# Substitutions in a minibinder against Rhodotorula Stn1

The surface covered by the binder combined a helix, several strands and the neighbouring loops of the target, a Rhodotorula protein containing the N-terminal domain of the CST complex subunit Stn1. All structures and binding outcomes described here were computed, not measured.

Target sequence: MPPGIPAEPARLCLLGSLPPAEVAHPPRVRVVGRIAALLPEVSLAVLVDTTDAAPAAVLIDLSSPVLRGGRAPPRLKDRIMVTGQVTRPIQEPITTPAALQVPLPVPIQRPLDLDTVVQVERFEPCEDLDMEQWRAAVRAVQQQQQQQQRVVHRGGSGSASSH

Starting binder, 87 residues: MRLRITFDSPSSEDLDAPDLDDFTVTPEPADNPNIAVLILDSPDGDTYVAVFDADDDDETTTGRLFNTNDDTRSTATVRFTIEELDD

Computed backbone of the complex, before any changes:
Amino acid sequence: MPPGIPAEPARLCLLGSLPPAEVAHPPRVRVVGRIAALLPEVSLAVLVDTTDAAPAAVLIDLSSPVLRGGRAPPRLKDRIMVTGQVTRPIQEPITTPAALQVPLPVPIQRPLDLDTVVQVERFEPCEDLDMEQWRAAVRAVQQQQQQQQRVVHRGGSGSASSH
Amino acid sequence: MRLRITFDSPSSEDLDAPDLDDFTVTPEPADNPNIAVLILDSPDGDTYVAVFDADDDDETTTGRLFNTNDDTRSTATVRFTIEELDD
């Protein structure tokens, strides 16, 4: 990809439904959640959406140089909108007990996936954003995309299905 | 049906105030009946999503506008007015 060409627009996503992490062309996403934990020694944080019917948590990586000189780092309990790339973490394990001792404020039924991280390109505060409104917006965009994709898929491959 | 949506300035970032006169507006159902969601498609190919309180009787409401095509100007809290145009 030539330098200077803007990246693909970020996909609006729910924290529980991130696309798979990729290294070569990591998908760009836009997600919303609250900071549930800060791991400053490794520049990581945990972003949660506890208001979803299936609560989810995601690691975010705040180490990118593009974040320097911009906004102050997020604080615990801040609601933020994050734009970033879904990729594998930098392969330095989180080994300090202090980094692992911050309890999540809510029970997350699934363990935090330590092999997936959103590498943050940009974040902004969105404390006044209603999470139900956010989820409605994400669902609307996904429905539109699925409807367009389904039309193409059926037109192209519907007759090729074995029945 | 055509809608005109007029914006006050965004609250915190210098977002474009898009010219919405020519947008195609598609209402989308939400699970919560108190939430209205509009997909706003420009002739230029930009897509915005507007989300606001559906139970306002006023023509003016406060909501959130998301730009789905440009992450550097990604969202704003906006006050907007919605008019149905007769065409």

At the outset, binder strands 3 and 4 lay against the target helix from Glu132 to Gln144, while strand 5 and the following loop reached the target's Arg28, Arg30, Met81 and the stretch from Arg122 to Leu129. Each design carried substitutions in the binder and was compared with the reference, the best design up to that point.

## Thr60 to Val

The Thr60 to Val variant showed essentially unchanged predicted binding. Neither side chain made steady contact with the target from this loop, and the starting design remained the reference.

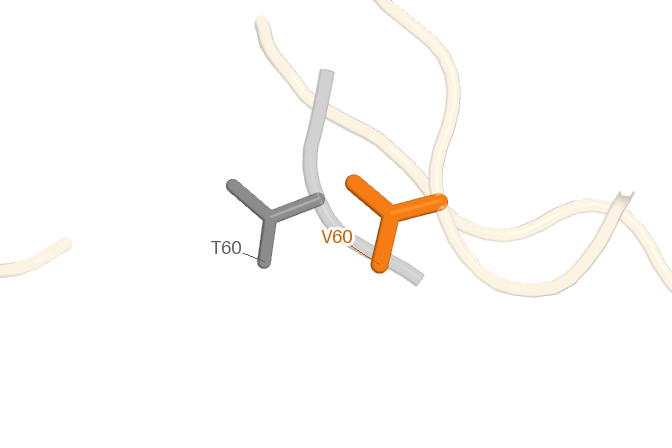
Thr60 to Val, with the old side chain gray and the new one orange; target residues, blue when drawn, are too distant to appear. Only one of the repeated predictions is pictured each time, with dashes for its possible hydrogen bonds; the text goes by what most predictions agree on, which may be fewer bonds.

## Glu13 to Arg, Ile35 to Met, Phe66 to Met

Introducing these substitutions brought a steep decline in predicted binding, with no reliable pose. Glu13 had no steady target contact, but Ile35 had rested on the target's Glu132 and Gln133, and Phe66 on its Met81, Leu129, Trp134 and Ala137. Flexible methionines may have filled these sites poorly.

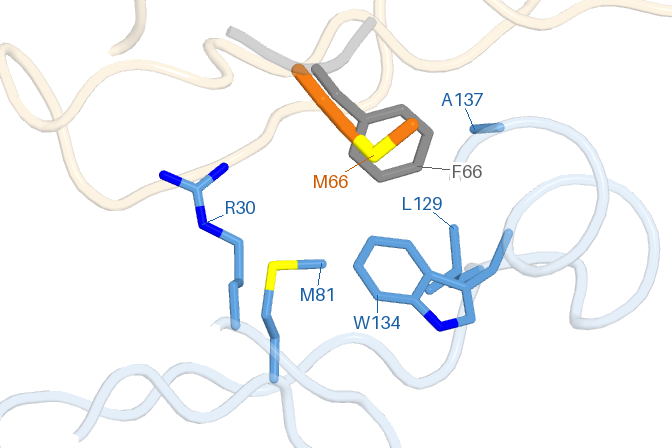
Phe66 to Met, with target Arg30, Met81, Leu129, Trp134 and Ala137.

## Glu13 to Ile, Ile39 to Asn, Arg73 to Met

This combination was expected to lower affinity sharply, and no dependable complex emerged. Only Ile39, on strand 3, had steadily touched the target, at Ala140 and Gln144. Asparagine is a poor strand former, but its effect was not isolated.

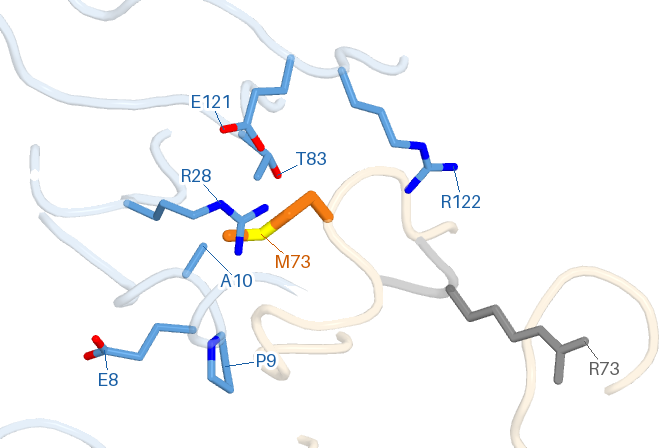
Arg73 to Met, laid onto the earlier pose, near target Arg28, Thr83 and Arg122.

## Ile39 to Thr, Arg64 to Lys, Asn69 to Ser

This mutant was predicted to bind more avidly and became the reference. Thr39 kept contact with target Gln144 but left Ala140, Lys64 preserved the salt bridge to target Asp128, and Ser69 still only grazed target Pro9. Binder Thr75 gained hydrogen bonds to target Glu124, which may have helped, though no single substitution could be credited.

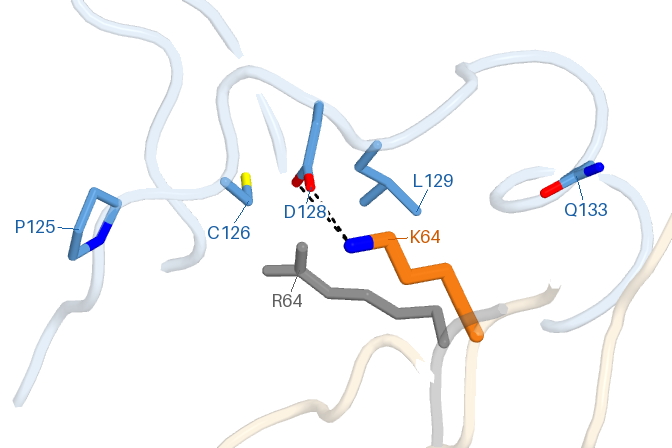
Arg64 to Lys, with target Asp128, Leu129 and Gln133.

## Lys64 to Arg, Thr68 to Leu, Arg73 to Pro

This variant showed reduced predicted binding. Arg64 retained the salt bridge, Leu68 packed against target Leu12 and Val141, and Pro73 against target Arg122. However, binder Phe66 lost target Met81 and Leu129, and binder Asn67 lost its backbone hydrogen bond to target Arg30. Those losses probably outweighed the new packing.

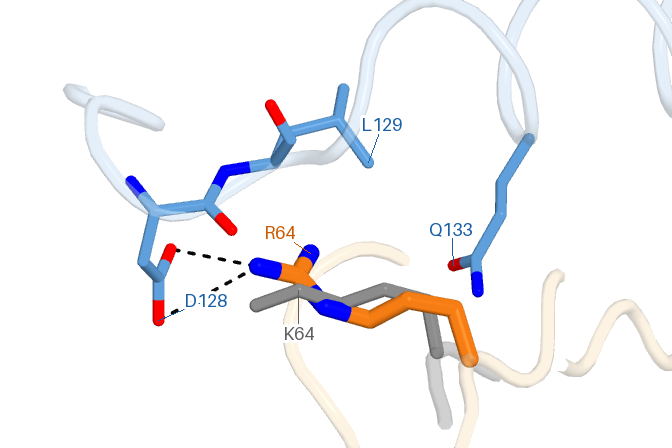
Lys64 to Arg, with target Asp128, Leu129 and Gln133.

## Lys64 to Arg, Ser69 to Gly, Ser74 to Met

Together, these substitutions improved predicted binding and gave a new reference, in a shifted pose. Ser74 had only skimmed the target, whereas Met74 lay across its Arg30, Met81, Arg122, Phe123 and Glu124, with a backbone hydrogen bond to Glu124. Gly69 made a backbone hydrogen bond to target Arg30, and Arg64 kept the salt bridge. Binder Thr68 gained a backbone pairing with target Ala10, while binder Asp71 released target Ala10 and Arg28.

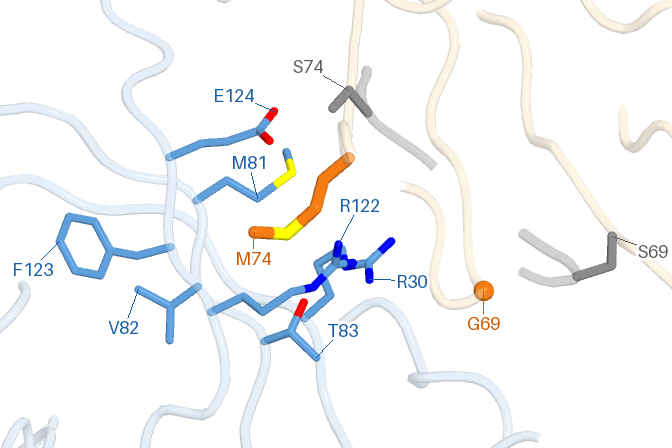
Ser74 to Met and Ser69 to Gly, with target Arg30, Met81 and Arg122 to Glu124.

## Phe66 to Tyr

Phe66 to Tyr in the binder was expected to lower affinity greatly. The ring kept target Trp134 and Ala137 and reached Leu12, but left Met81 and Leu129. The pose moved, breaking backbone hydrogen bonds to target Arg30 and Ala10. The added hydroxyl apparently did not suit this hydrophobic site.

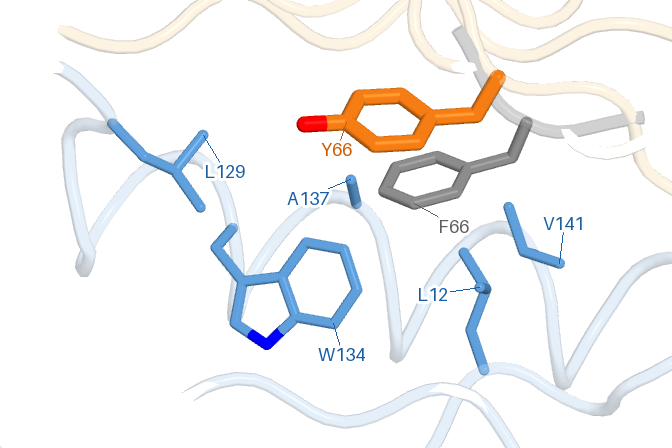
Phe66 to Tyr, the old binder laid onto the new pose, with target Leu12, Leu129, Trp134 and Ala137.

## Asp53 to Ser, Asp70 to Pro, Asp71 to Phe

This mutant was predicted to bind less avidly than the reference. Ser53, like the aspartate, merely brushed target Gln133. Pro70 and Phe71 made backbone hydrogen bonds to target Arg122, but Asp70's salt bridge to target Arg28 was gone. Removing negative charge beside these arginines plausibly contributed.

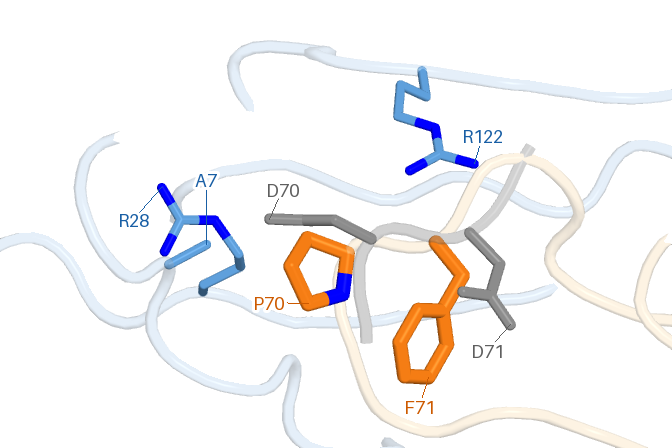
Asp70 to Pro and Asp71 to Phe, with target Ala7, Arg28 and Arg122.

## Thr39 to Asn, Asn67 to Gln, Thr77 to Val

This variant showed greatly reduced predicted binding and no trustworthy pose. Thr39 and Thr77 had been marginal contacts, and Asn67 had bonded to target Arg30 through the backbone. The contacts left the loss unexplained, although Asn39 again accompanied an uncertain complex.

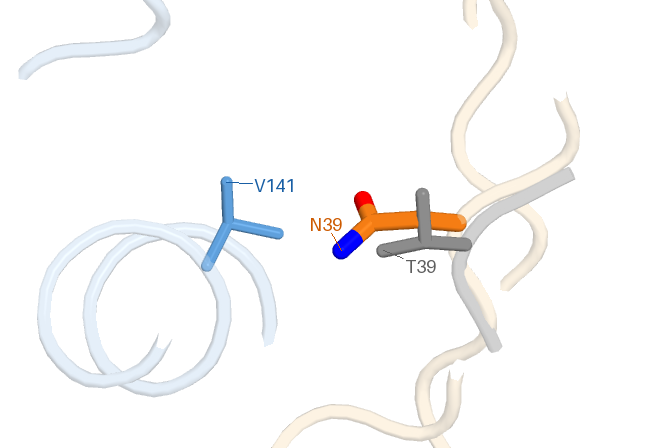
Thr39 to Asn, laid onto the earlier pose, with target Val141.

## Glu28 to Leu

Introducing Glu28 to Leu improved predicted binding, and this design became the reference. The loop glutamate had lain against target Ala140 and Gln144. Leucine kept both and added Val141, probably suiting this largely nonpolar patch of helix better than a charged side chain.

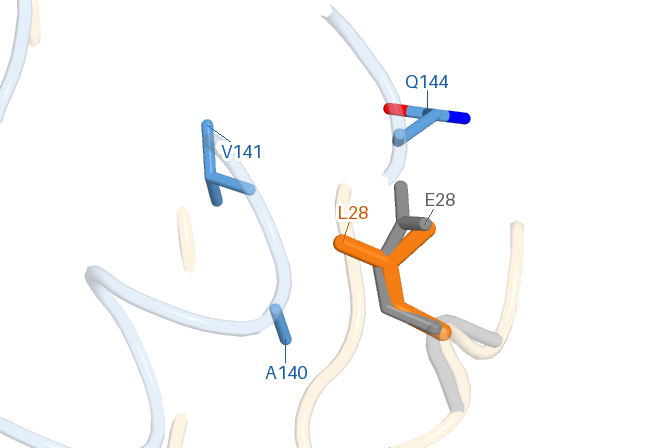
Glu28 to Leu, with target Ala140, Val141 and Gln144.

## Ala30 to Ser, Arg73 to Pro, Thr75 to Ser

These substitutions were expected to leave affinity about intact, and the reference stood. Binder positions 30 and 73 stayed peripheral. Ser75 kept target Met81 but lost the backbone hydrogen bond to Glu124, and binder Thr68 parted from target Ala10. New contacts from binder Asp70 to target Arg122 and binder Met74 to target Thr83 may have compensated.

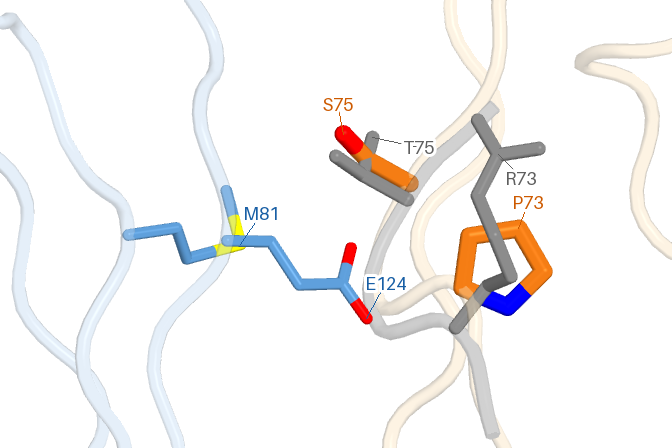
Thr75 to Ser and Arg73 to Pro, with target Met81 and Glu124.

## Thr26 to Ala, Asp31 to Asn, Phe66 to Leu

This mutant was predicted to bind far less avidly. Thr26 had contributed little contact, but Asn31 gave up the salt bridge to target Arg139, and the smaller Leu66 held only target Trp134, losing Met81 and Leu129. Binder Asp53 also came near the like-charged target Asp130. Any of these could have mattered.

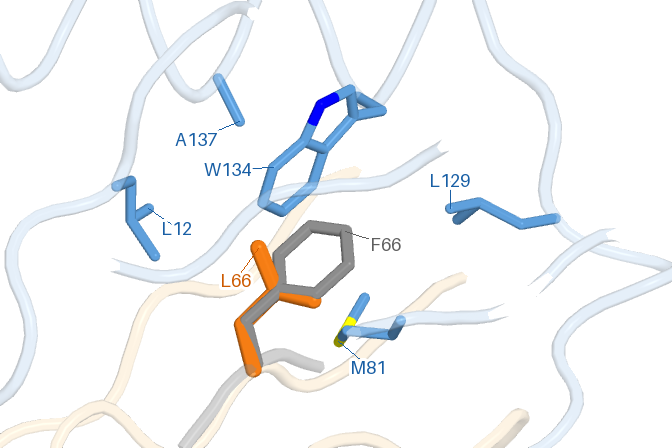
Phe66 to Leu, with target Leu12, Met81, Leu129, Trp134 and Ala137.

## Arg64 to Ala, Asp70 to Gly, Arg73 to Met

This variant showed much weaker predicted binding. Ala64 and Gly70 removed the salt bridges to target Asp128 and Arg28, respectively, and binder Gly69 and Met74 lost hold of target Arg30. Met73 packed against target Met81 and Glu124, evidently too little to compensate.

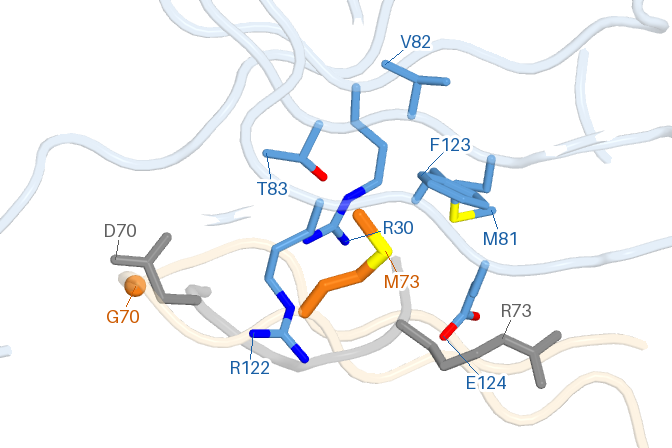
Arg73 to Met and Asp70 to Gly, the old binder laid onto the new pose, with target Arg30, Met81 and Arg122 to Glu124.

## Pro29 to Trp, Asp31 to Tyr, Met74 to Asn

Introducing this set caused a severe decline in predicted binding, leaving no credible pose. Pro29 had only grazed target Ala140. Tyr31 could not replace the charge that paired with target Arg139, and the short, polar Asn74 probably could not match methionine's broad packing.

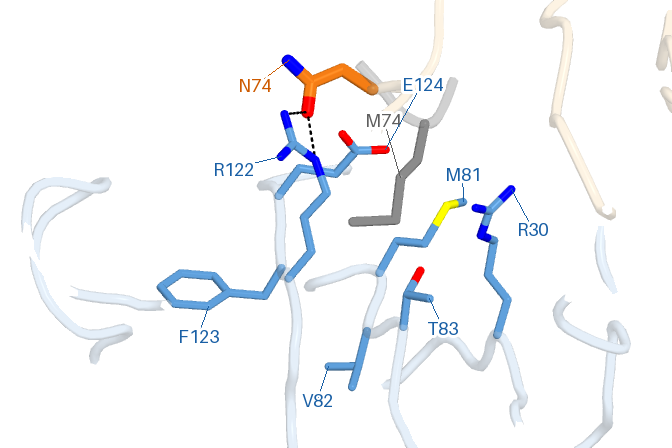
Met74 to Asn, with target Arg30, Met81 and Arg122 to Glu124.

## Val37 to Thr, Thr72 to Ser, Arg73 to Gln

These substitutions were expected to lower affinity markedly, although their own contacts hardly changed. Thr37 still lay on target Ala137 and Ala140, Ser72 kept the backbone hydrogen bond to target Arg122, and Gln73 remained peripheral. Placing a hydroxyl against the alanines may have been costly, as may the approach of binder Asp53 to target Asp130.

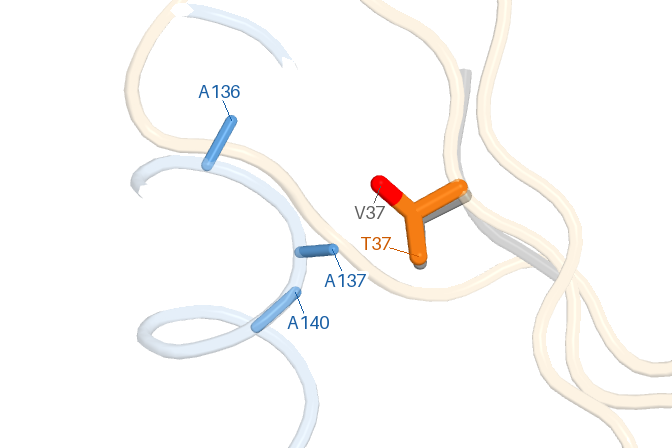
Val37 to Thr, with target Ala136, Ala137 and Ala140.

## Met74 to Ser

The Met74 to Ser mutant was predicted to bind far less avidly. Serine still touched target Arg30 and Met81 and hydrogen-bonded to Arg122 and Glu124, but no longer packed across Arg122, Phe123 and Glu124. Binder Thr75 also lost its backbone bond to target Glu124. Made alone, this reversal suggested that polar bonds could not replace methionine's coverage.

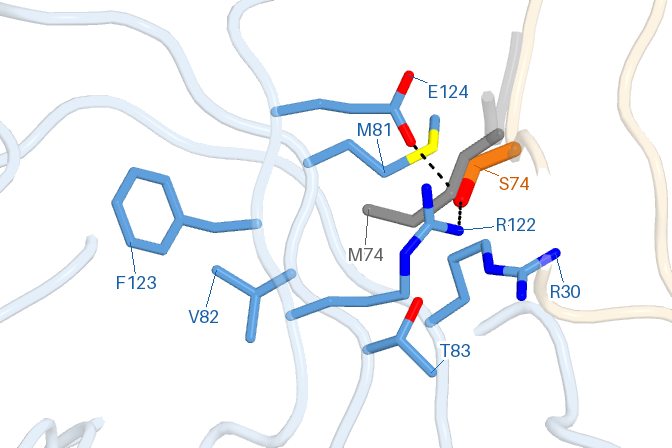
Met74 to Ser, with target Arg30, Met81 and Arg122 to Glu124.

## Val49 to Leu, Val51 to Ala, Asp70 to Glu

This variant showed greatly reduced predicted binding. On strand 4, Leu49 gained target Ala137 while Ala51 lost it. Glu70 kept its charge but lay against target Pro6 and Ala7 instead of pairing with Arg28. Backbone hydrogen bonds to target Ala10, Arg30 and Arg122 also disappeared, suggesting that the loop had been unseated.

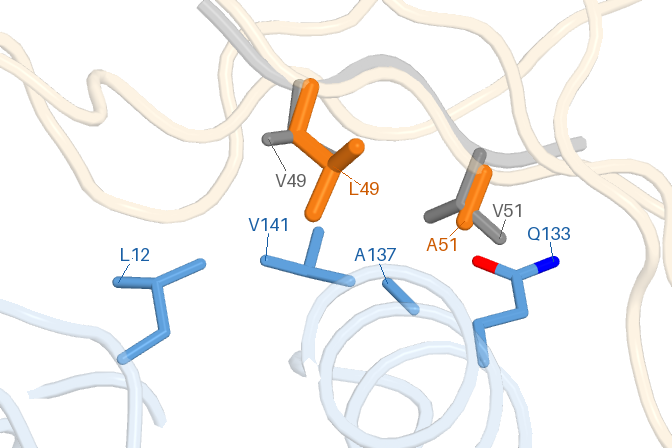
Val49 to Leu and Val51 to Ala, with target Leu12, Gln133, Ala137 and Val141.

## What the predictions favored on this target

The best design was the reference established by Glu28 to Leu, which also carried Ile39 to Thr, Asn69 to Gly and Ser74 to Met relative to the start. It was predicted to bind far better than the starting design, with a confidently modelled interface.

Final binder: MRLRITFDSPSSEDLDAPDLDDFTVTPLPADNPNIAVLTLDSPDGDTYVAVFDADDDDETTTGRLFNTGDDTRMTATVRFTIEELDD

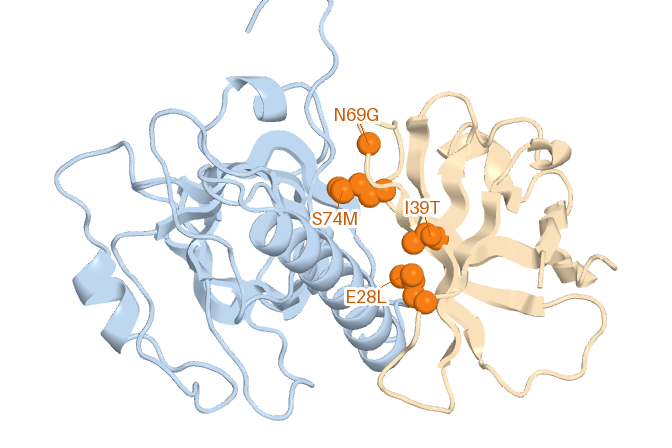
The final complex, with the target pale blue, the binder pale orange and side chains that differ from the start as orange spheres.

Single substitutions gave the clearest guidance. The predictions favored phenylalanine at binder position 66, against target Met81, Leu129 and Trp134; methionine at 74, across the target strands; and leucine at 28, against target Ala140 and Val141. Tyrosine, serine and glutamate, respectively, were predicted to bind less well.

Combined substitutions gave more tentative support to keeping binder Ile35, Val37, Val49 and Val51 against the target helix, and to salt bridges from binder Asp31 to target Arg139, Arg64 or Lys64 to target Asp128, and Asp70 to target Arg28. The best design also held target Ala10, Arg30, Arg122 and Glu124 through backbone hydrogen bonds from binder residues between 67 and 75.

Overall, the predictions favored close nonpolar packing bordered by matched charges. They argued against shrinking or adding polarity to the central side chains, removing the salt bridges, placing asparagine at binder position 39, or bringing binder Asp53 close to target Asp130.